# Designing a nanobody against FeS assembly SUF system protein

Target sequence: MGDISEDQIMEQLEEVVDPEFDINIVDLGLIYEVTVEGNKVDILMTLTTRGCPFHGIFRDIINEELNKLDGVEEIDIELTFDPHWDPEMMSDEARREFGNIPGRSAF

Starting nanobody, numbered sequentially along the chain: QVQLQESGGGLVQAGGSLRLSCAASGSVSRILAMGWYRQAPGKQRELVAAIIVKHRTEYANSVKGRFTISRDNAANTVYLQMNSLKPEDTAVYYCNVRRHLGGGYSEDYWGQGTQVTVSS

Modelled complex:
Amino acid sequence: MGDISEDQIMEQLEEVVDPEFDINIVDLGLIYEVTVEGNKVDILMTLTTRGCPFHGIFRDIINEELNKLDGVEEIDIELTFDPHWDPEMMSDEARREFGNIPGRSAF
Amino acid sequence: QVQLQESGGGLVQAGGSLRLSCAASGSVSRILAMGWYRQAPGKQRELVAAIIVKHRTEYANSVKGRFTISRDNAANTVYLQMNSLKPEDTAVYYCNVRRHLGGGYSEDYWGQGTQVTVSS
């Protein structure tokens, strides 16, 4: 039995895909910080737009995904728009993929 | 509380280089931005460069191509490599750290400043 690490949480979050972008939320740059204290995971994250209707869906999906890890007992997800998300927050790989999606403009 | 330790300033001839560093300690979780501002006498403090979240960078137009900001996340330390320095870069350079406090609130922390002087 090992301690849950922030890297393990980030790897698990890579399984969560934003349905509008078809890009996982880590590569999309939506995860600002993950903190692990014992069995508690704190996630500070954002959305690509304010008032996105997917807020509750993301919370539910993240909870479901992280609860697959042994040792995770409490998950706190905080939404912030300071700083606001912008496309430069995506990984280089994700930015190239975003520019290739039909009907979307390059940044 | 965040404590900032700056180093690397000094006197250099025009065309020269300096590297500034700033280490954050104390309550370092949720630091979402680290960077450098500068203030010349009688002028307002202005942004020089910042790293926002993991890798988004911003630079003042006057330093693009000459200055490079980088961050060691494990050490909570930000660096500013300043090349091709000009007399107009002369200022006190301040490390800035922006920490998220929860509930949508953030707080800025400032270093004591380090003097950079570029002689012609």

All structures and binding outcomes here are computed predictions rather than measurements.

## The CDR2 and CDR3 loops

Q: Round 1 tries K54R + G104D. Binder Lys54 only grazes target Met10 and Ile31, and binder Gly104 has no steady contact. Is this variant predicted to be a stronger binder?

A: Yes, it is predicted to be stronger, and it becomes the working design on which further edits are made. Binder Arg54 rests against target Met10. Binder Asp104 forms a salt bridge with target Arg50, and lies against target Phe81 while hydrogen-bonding to its backbone. The new charge pair is a plausible source of the gain, though either edit could contribute.

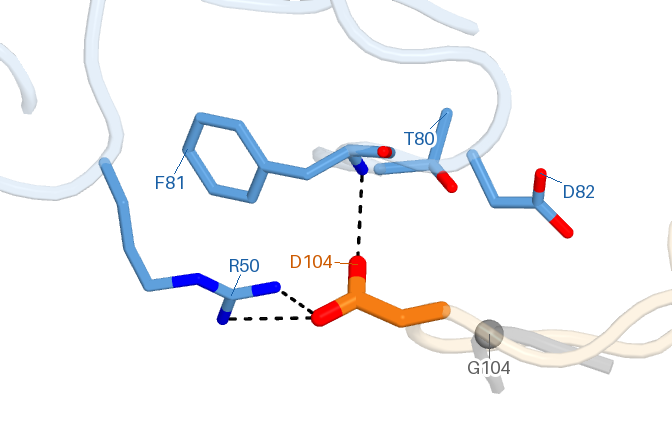
G104D, with the old residue in gray, the new side chain in orange and target Arg50, Thr80, Phe81 and Asp82 in blue. Each close-up shows one of several predicted models, with close polar atoms joined by dashes; the discussion ignores those that don't recur across predictions.

Q: Round 2 tries I52F. Binder Ile52 sits against target Pro83. Does the edit reduce the predicted hold on the target?

A: No, the predicted hold is about the same, and the working design keeps Ile52. Binder Phe52 also meets target Pro83, so either hydrophobic side chain seems to suit the proline ring. Nearby, binder Arg54 gains contacts, Val53 loses one and Arg56 changes partners, shifts that may cancel out.

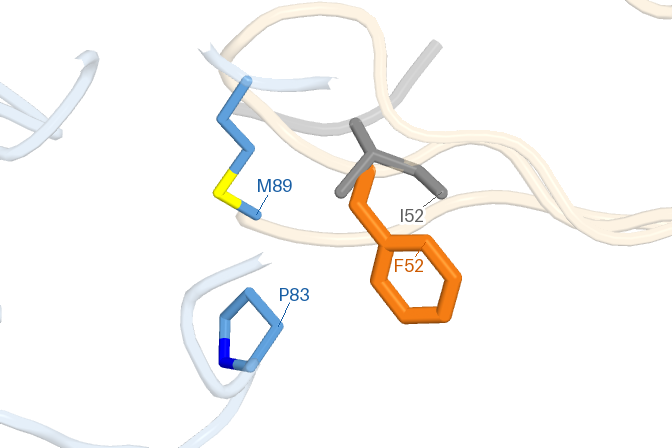
I52F beside target Pro83 and Met89.

## Around target Tyr32, Leu44 and Pro83

Q: Round 3 tries L32I + R98N + H100K. Binder Leu32 touches target Leu44, and binder Arg98 forms a salt bridge with target Asp82. Binder His100 lies against target Leu44 and Thr80 and hydrogen-bonds to Glu78. Do the edits raise, lower or preserve predicted binding?

A: They lower predicted binding sharply and are dropped. No reliable bound arrangement emerges, so new contacts cannot be read. Neutral asparagine cannot keep a salt bridge, and lysine lacks histidine's flat ring, but no single edit can be blamed.

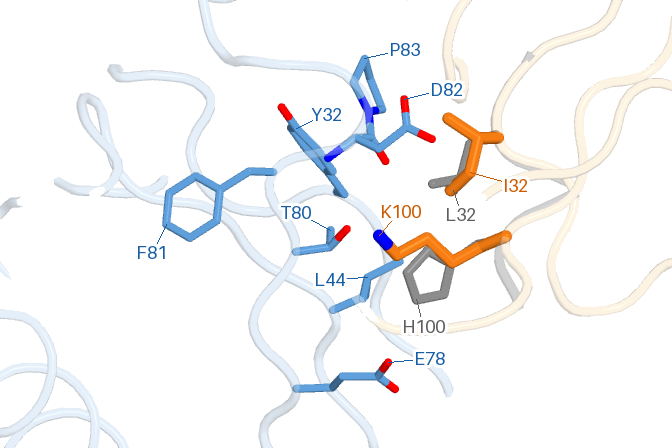
H100K and L32I overlaid on the earlier design's pose, near target Tyr32, Leu44, Glu78 and Thr80.

Q: Round 4 tries V53F + Y105W. Binder Val53 nestles among target Tyr32, Pro83 and Met89, while binder Tyr105 just brushes target Asp82. Does the pair compromise predicted binding relative to the working design?

A: Yes, predicted binding suffers badly, and neither edit stays. The nanobody can no longer be placed with confidence. Phenylalanine may be too large for the space valine fills, although the bulky tryptophan could also be responsible.

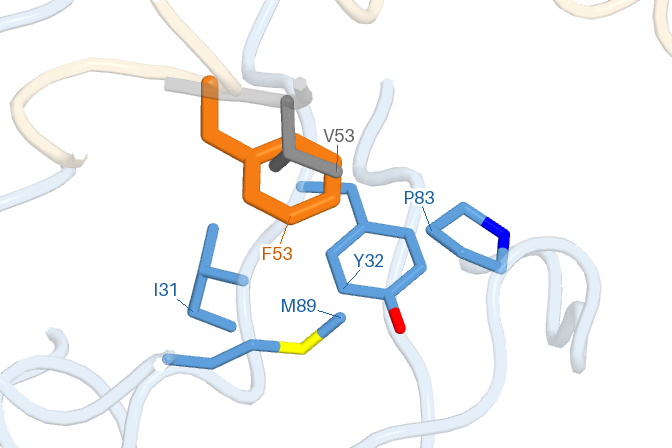
V53F with target Ile31, Tyr32, Pro83 and Met89.

Q: Round 5 tries L32Y + D104Q. Binder Leu32 contacts target Leu44, and binder Asp104 engages target Arg50 and Phe81. What does the pair do to the modelled interaction?

A: It loosens the modelled interaction greatly and is discarded. With no dependable structure, the reasons are inferences: glutamine lacks the negative charge that complements target Arg50, and tyrosine puts a larger, more polar group at a hydrophobic contact.

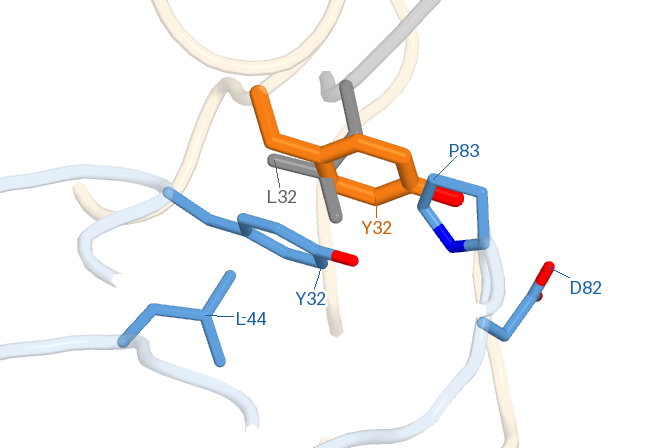
L32Y with target Tyr32, Leu44, Asp82 and Pro83.

## Along the target's Glu78 strand

Q: Round 6 tries R30G + R54K + G103D. Binder Arg30 forms salt bridges with target Glu33 and Glu78, and binder Arg54 touches target Met10. The backbone of binder Gly103 hydrogen-bonds to target Glu78 and Thr80. Is this variant expected to bind more strongly?

A: No, it is predicted to be far weaker, with no trustworthy placement, and the working design stands. Removing a positive charge and adding a negative one near target Glu78 probably works against this acidic surface, though the edits' effects cannot be separated.

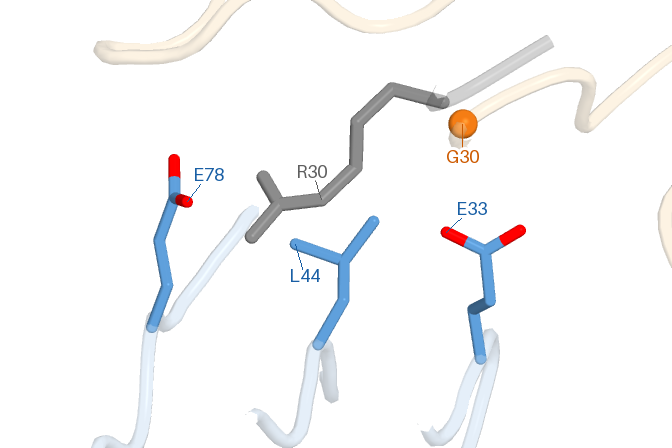
R30G with target Glu33, Leu44 and Glu78.

Q: Round 7 tries G103Y alone, replacing the binder glycine whose backbone bonds to target Glu78 and Thr80. Does it reduce how well the nanobody is predicted to hold on?

A: Yes, the predicted hold is greatly reduced, and glycine stays. No convincing complex forms in the model. Glycine takes little room and allows backbone angles that other residues disfavor, and either property could be what lets CDR3 lie close to the target strand.

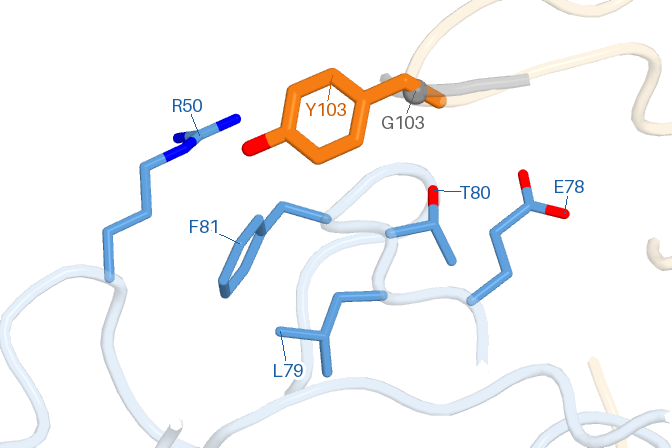
G103Y with target Arg50, Glu78, Leu79, Thr80 and Phe81.

Q: Round 8 tries R56Y + G103L. Binder Arg56 forms salt bridges with target Asp86 and Glu88 and leans on Glu88 and Met89. Binder Gly103 bonds to target Glu78 and Thr80. Is computed binding raised, lowered or preserved?

A: Computed binding is lowered a great deal, the bound arrangement is uncertain, and both edits are left behind. Losing the glycine may be enough, given round 7, but tyrosine also removes a charge that suits the target's acidic residues.

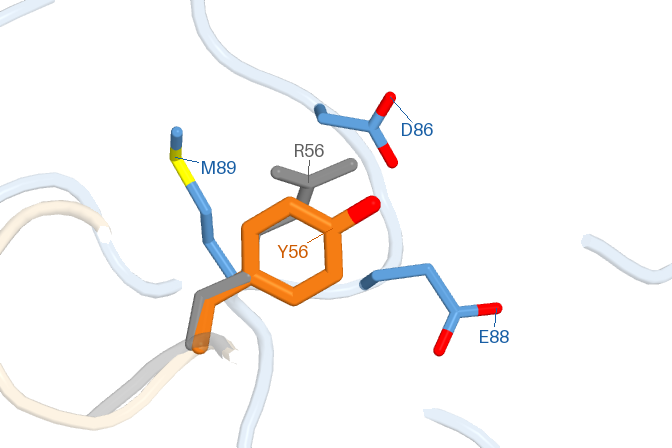
R56Y with target Asp86, Glu88 and Met89.

Q: Round 9 tries L101I + G102R. Binder Leu101 has no lasting target contact, and binder Gly102 only skims target Glu78. Do the edits compromise predicted binding?

A: No, they are a predicted improvement, and both join the working design. Binder Ile101 still has no steady partner, and binder Arg102 only skims target Glu78. Elsewhere, binder Leu32 now packs against target Tyr32, and binder Arg56 against target Asp86. The edited residues' contacts do not explain the gain; a changed loop shape or longer-range attraction to the acidic surface might.

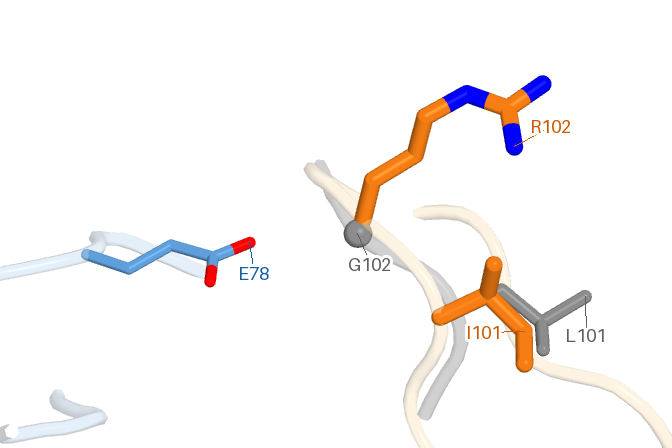
G102R and L101I with target Glu78.

Q: Round 10 tries R56K + H100Y + Y105D. Binder Arg56 lies along target Asp86, Glu88 and Met89, pairing with both acids. Binder His100 meets target Leu44, Thr80 and Glu78, and binder Tyr105 has no steady contact. What happens to the predicted interaction?

A: The predicted interaction loosens, and the set is not kept. Binder Lys56 retains the salt bridge to target Asp86 but loses the one to Glu88, along with the Met89 contact. Binder Tyr100 reproduces histidine's contacts, and binder Asp105 finds no partner. Binder Arg30 also leaves target Leu44, and binder Gly103 loses its bond to target Glu78. The larger ring may displace its neighbors, or the added negative charge may be unfavorable.

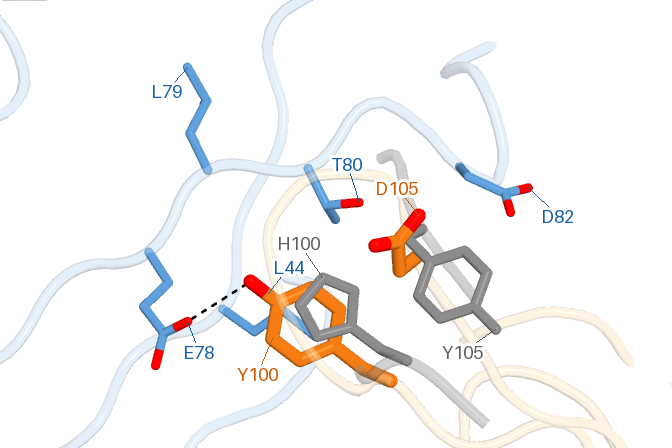
H100Y and Y105D with target Leu44, Glu78, Thr80 and Asp82.

Q: Round 11 tries H100R alone. Binder His100 rests on target Leu44 and Thr80 and hydrogen-bonds to Glu78. Is the variant a stronger binder in the prediction?

A: No, it is predicted to be much weaker and cannot be reliably positioned, so histidine stays. A positive charge near target Glu78 is evidently not enough. The site probably favors a compact ring that can pack and hydrogen-bond at once.

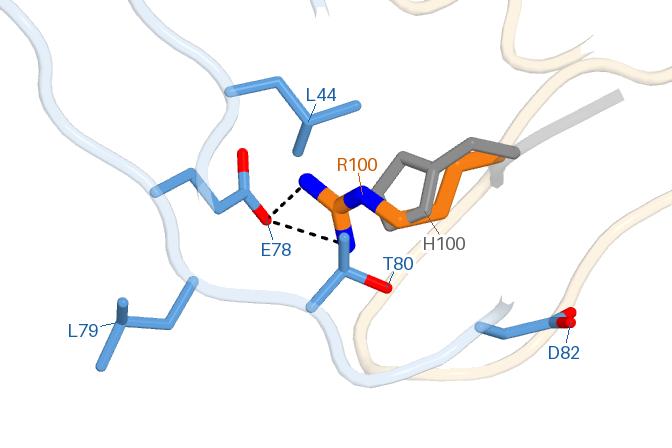
H100R with target Leu44, Glu78, Thr80 and Asp82.

## CDR1, CDR2 and the target's acidic patches

Q: Round 12 tries V28T + H55G + R56K. Binder Val28 has no steady contact, and binder His55 lightly brushes target Glu88, Met89 and Met90. Binder Arg56 pairs with target Asp86 and Glu88 and touches Met89. Do the edits reduce the modelled hold?

A: No, the modelled hold becomes firmer, and all three enter the working design. Binder Thr28 and Gly55 make no steady contacts, while binder Lys56 lies against target Asp86 and Glu88 and forms a salt bridge with Asp86. Binder Arg54 now settles against target Gly29, Tyr32 and Met89, perhaps because the neighboring glycine frees the loop. R56K also appeared in round 10's losing set, so its own effect is unresolved.

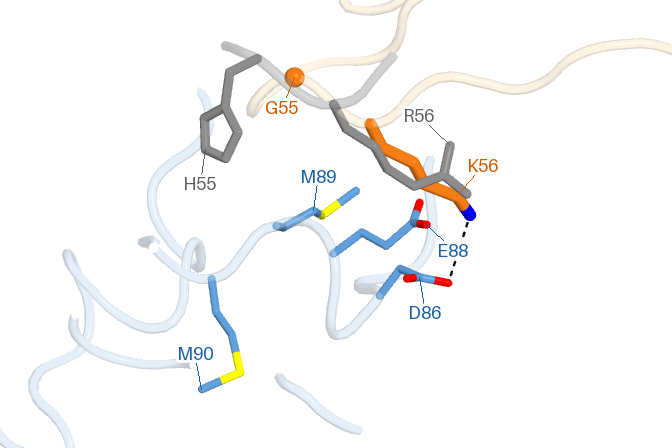
R56K and H55G with target Asp86, Glu88, Met89 and Met90.

Q: Round 13 tries R30I + R102V + D104A. Binder Arg30 pairs with target Glu33 and Glu78 and touches Leu44. Binder Arg102 grazes target Glu78, and binder Asp104 engages target Arg50 and Phe81. Does the set raise, lower or preserve expected binding?

A: It lowers expected binding steeply, leaves no credible bound structure and is set aside. Three charged side chains become nonpolar, and the loss of salt bridges from both CDR1 and CDR3 is a likely cause.

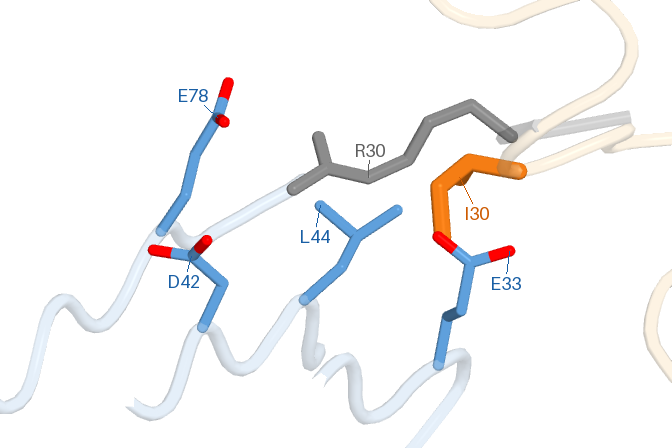
R30I overlaid on the earlier design's pose, with target Glu33, Asp42, Leu44 and Glu78.

Q: Round 14 tries R30G alone. The side chain of binder Arg30 reaches target Glu33, Glu78 and Leu44, and its backbone hydrogen-bonds to Glu33. Does the edit compromise predicted binding?

A: Yes, predicted binding is compromised, and arginine stays. Binder Gly30 keeps only the backbone bond, and binder Leu32 loses contact with target Leu44. Arginine therefore appears to supply both charge pairing and packing. The loss is milder than in round 6, which suggests the other edits there also hurt, although the working design has changed since.

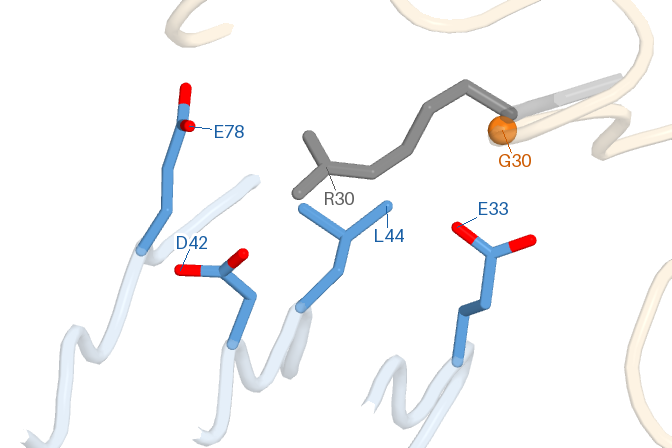
R30G with target Glu33, Asp42, Leu44 and Glu78.

Q: Round 15 tries A33T. Binder Ala33, in CDR1, has no steady contact with the target. What does the edit do to the computed interaction?

A: It tightens the computed interaction and joins the working design. Binder Thr33 has no steady target contact either, so contacts do not explain the gain. Its branched side chain may help support the loop.

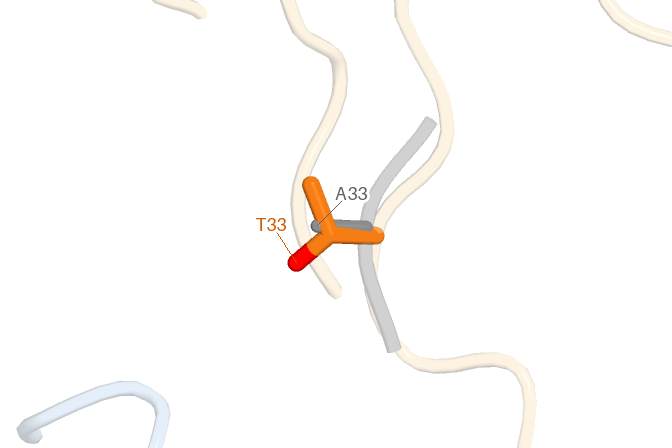
A33T, with no target residue close enough to be drawn.

Q: Round 16 tries R54D. Binder Arg54 lies against target Gly29, Tyr32 and Met89. Is this variant predicted to bind more strongly?

A: No, predicted binding is far weaker, with no well-defined complex, and arginine stays. Aspartate is probably too short to cover the same surface, and its negative charge may be repelled by this acidic target.

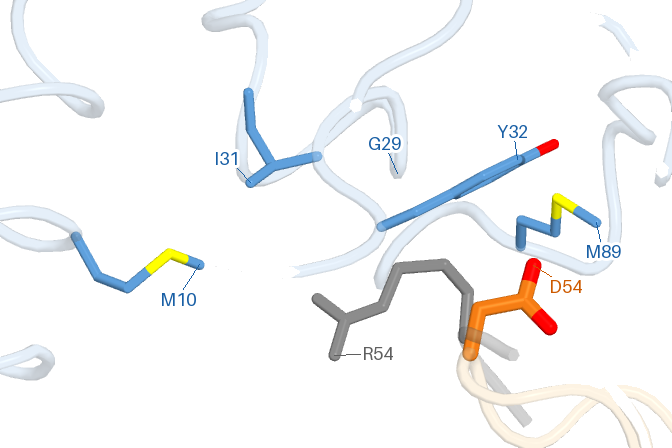
R54D overlaid on the earlier design's pose, with target Met10, Gly29, Ile31, Tyr32 and Met89.

Q: Round 17 tries V53F + R54Y + R98N. Binder Val53 touches target Tyr32 and Pro83, binder Arg54 covers target Gly29, Tyr32 and Met89, and binder Arg98 pairs with target Asp82. Do the edits reduce the predicted hold?

A: Yes, the predicted hold is much reduced, and the working design is unchanged. Binder Phe53 keeps target Tyr32 but loses Pro83, binder Tyr54 lies on target Glu88 and Met89, and binder Asn98 has no steady partner. Binder Leu32, Ile52 and Lys56 also lose packing contacts. The rings may push CDR2 out of place while CDR3 loses a salt bridge, but each edit's share is unknown.

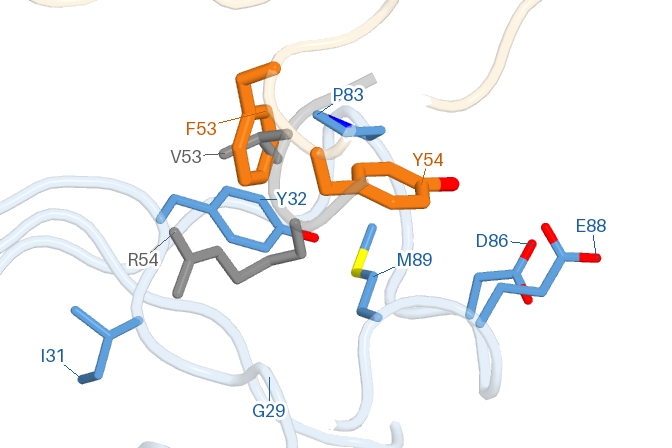
R54Y and V53F with target Gly29, Tyr32, Pro83, Glu88 and Met89.

## The whole interface

The best design is the working design from round 15, which is predicted to bind far better than the start. It carries V28T + A33T + K54R + H55G + R56K + L101I + G102R + G104D.

Final sequence: QVQLQESGGGLVQAGGSLRLSCAASGSTSRILTMGWYRQAPGKQRELVAAIIVRGKTEYANSVKGRFTISRDNAANTVYLQMNSLKPEDTAVYYCNVRRHIRGDYSEDYWGQGTQVTVSS

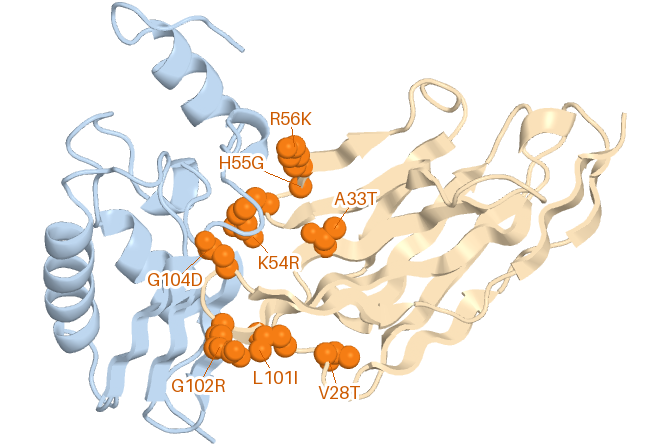
The final complex, with the target in pale blue, the binder in pale orange and side chains that differ from the start as orange spheres.

The predictions favor a binder that complements the target's charges. Binder Arg30 pairs with target Glu33 and Glu78, binder Arg98 with target Asp82, and a lysine or arginine at binder position 56 with target Asp86. Target Arg50 calls for the opposite charge, supplied by binder Asp104. Of these binder positions, only 30 is tested alone.

Between the charges, the predictions favor close packing. Binder Leu32, Ile52 and Val53 offer modest hydrophobic side chains to target Tyr32, Leu44 and Pro83, with phenylalanine tolerated at binder position 52. The long binder Arg54 reaches target Gly29, Tyr32 and Met89. Along the target's Glu78 to Thr80 strand, the preferred binder residues are the compact His100 and Gly103, which bonds through its backbone. Positions with little direct contact are also worth exploring, as binder Thr33 shows.

The clearest things to avoid in the binder are tyrosine at 103, arginine at 100, aspartate at 54 and loss of the Arg30 side chain. Aromatic rings at 32 or 53, other replacements for Gly103 and neutral residues at 98 or 104 also fare poorly in the predictions, though they are tried only alongside other edits.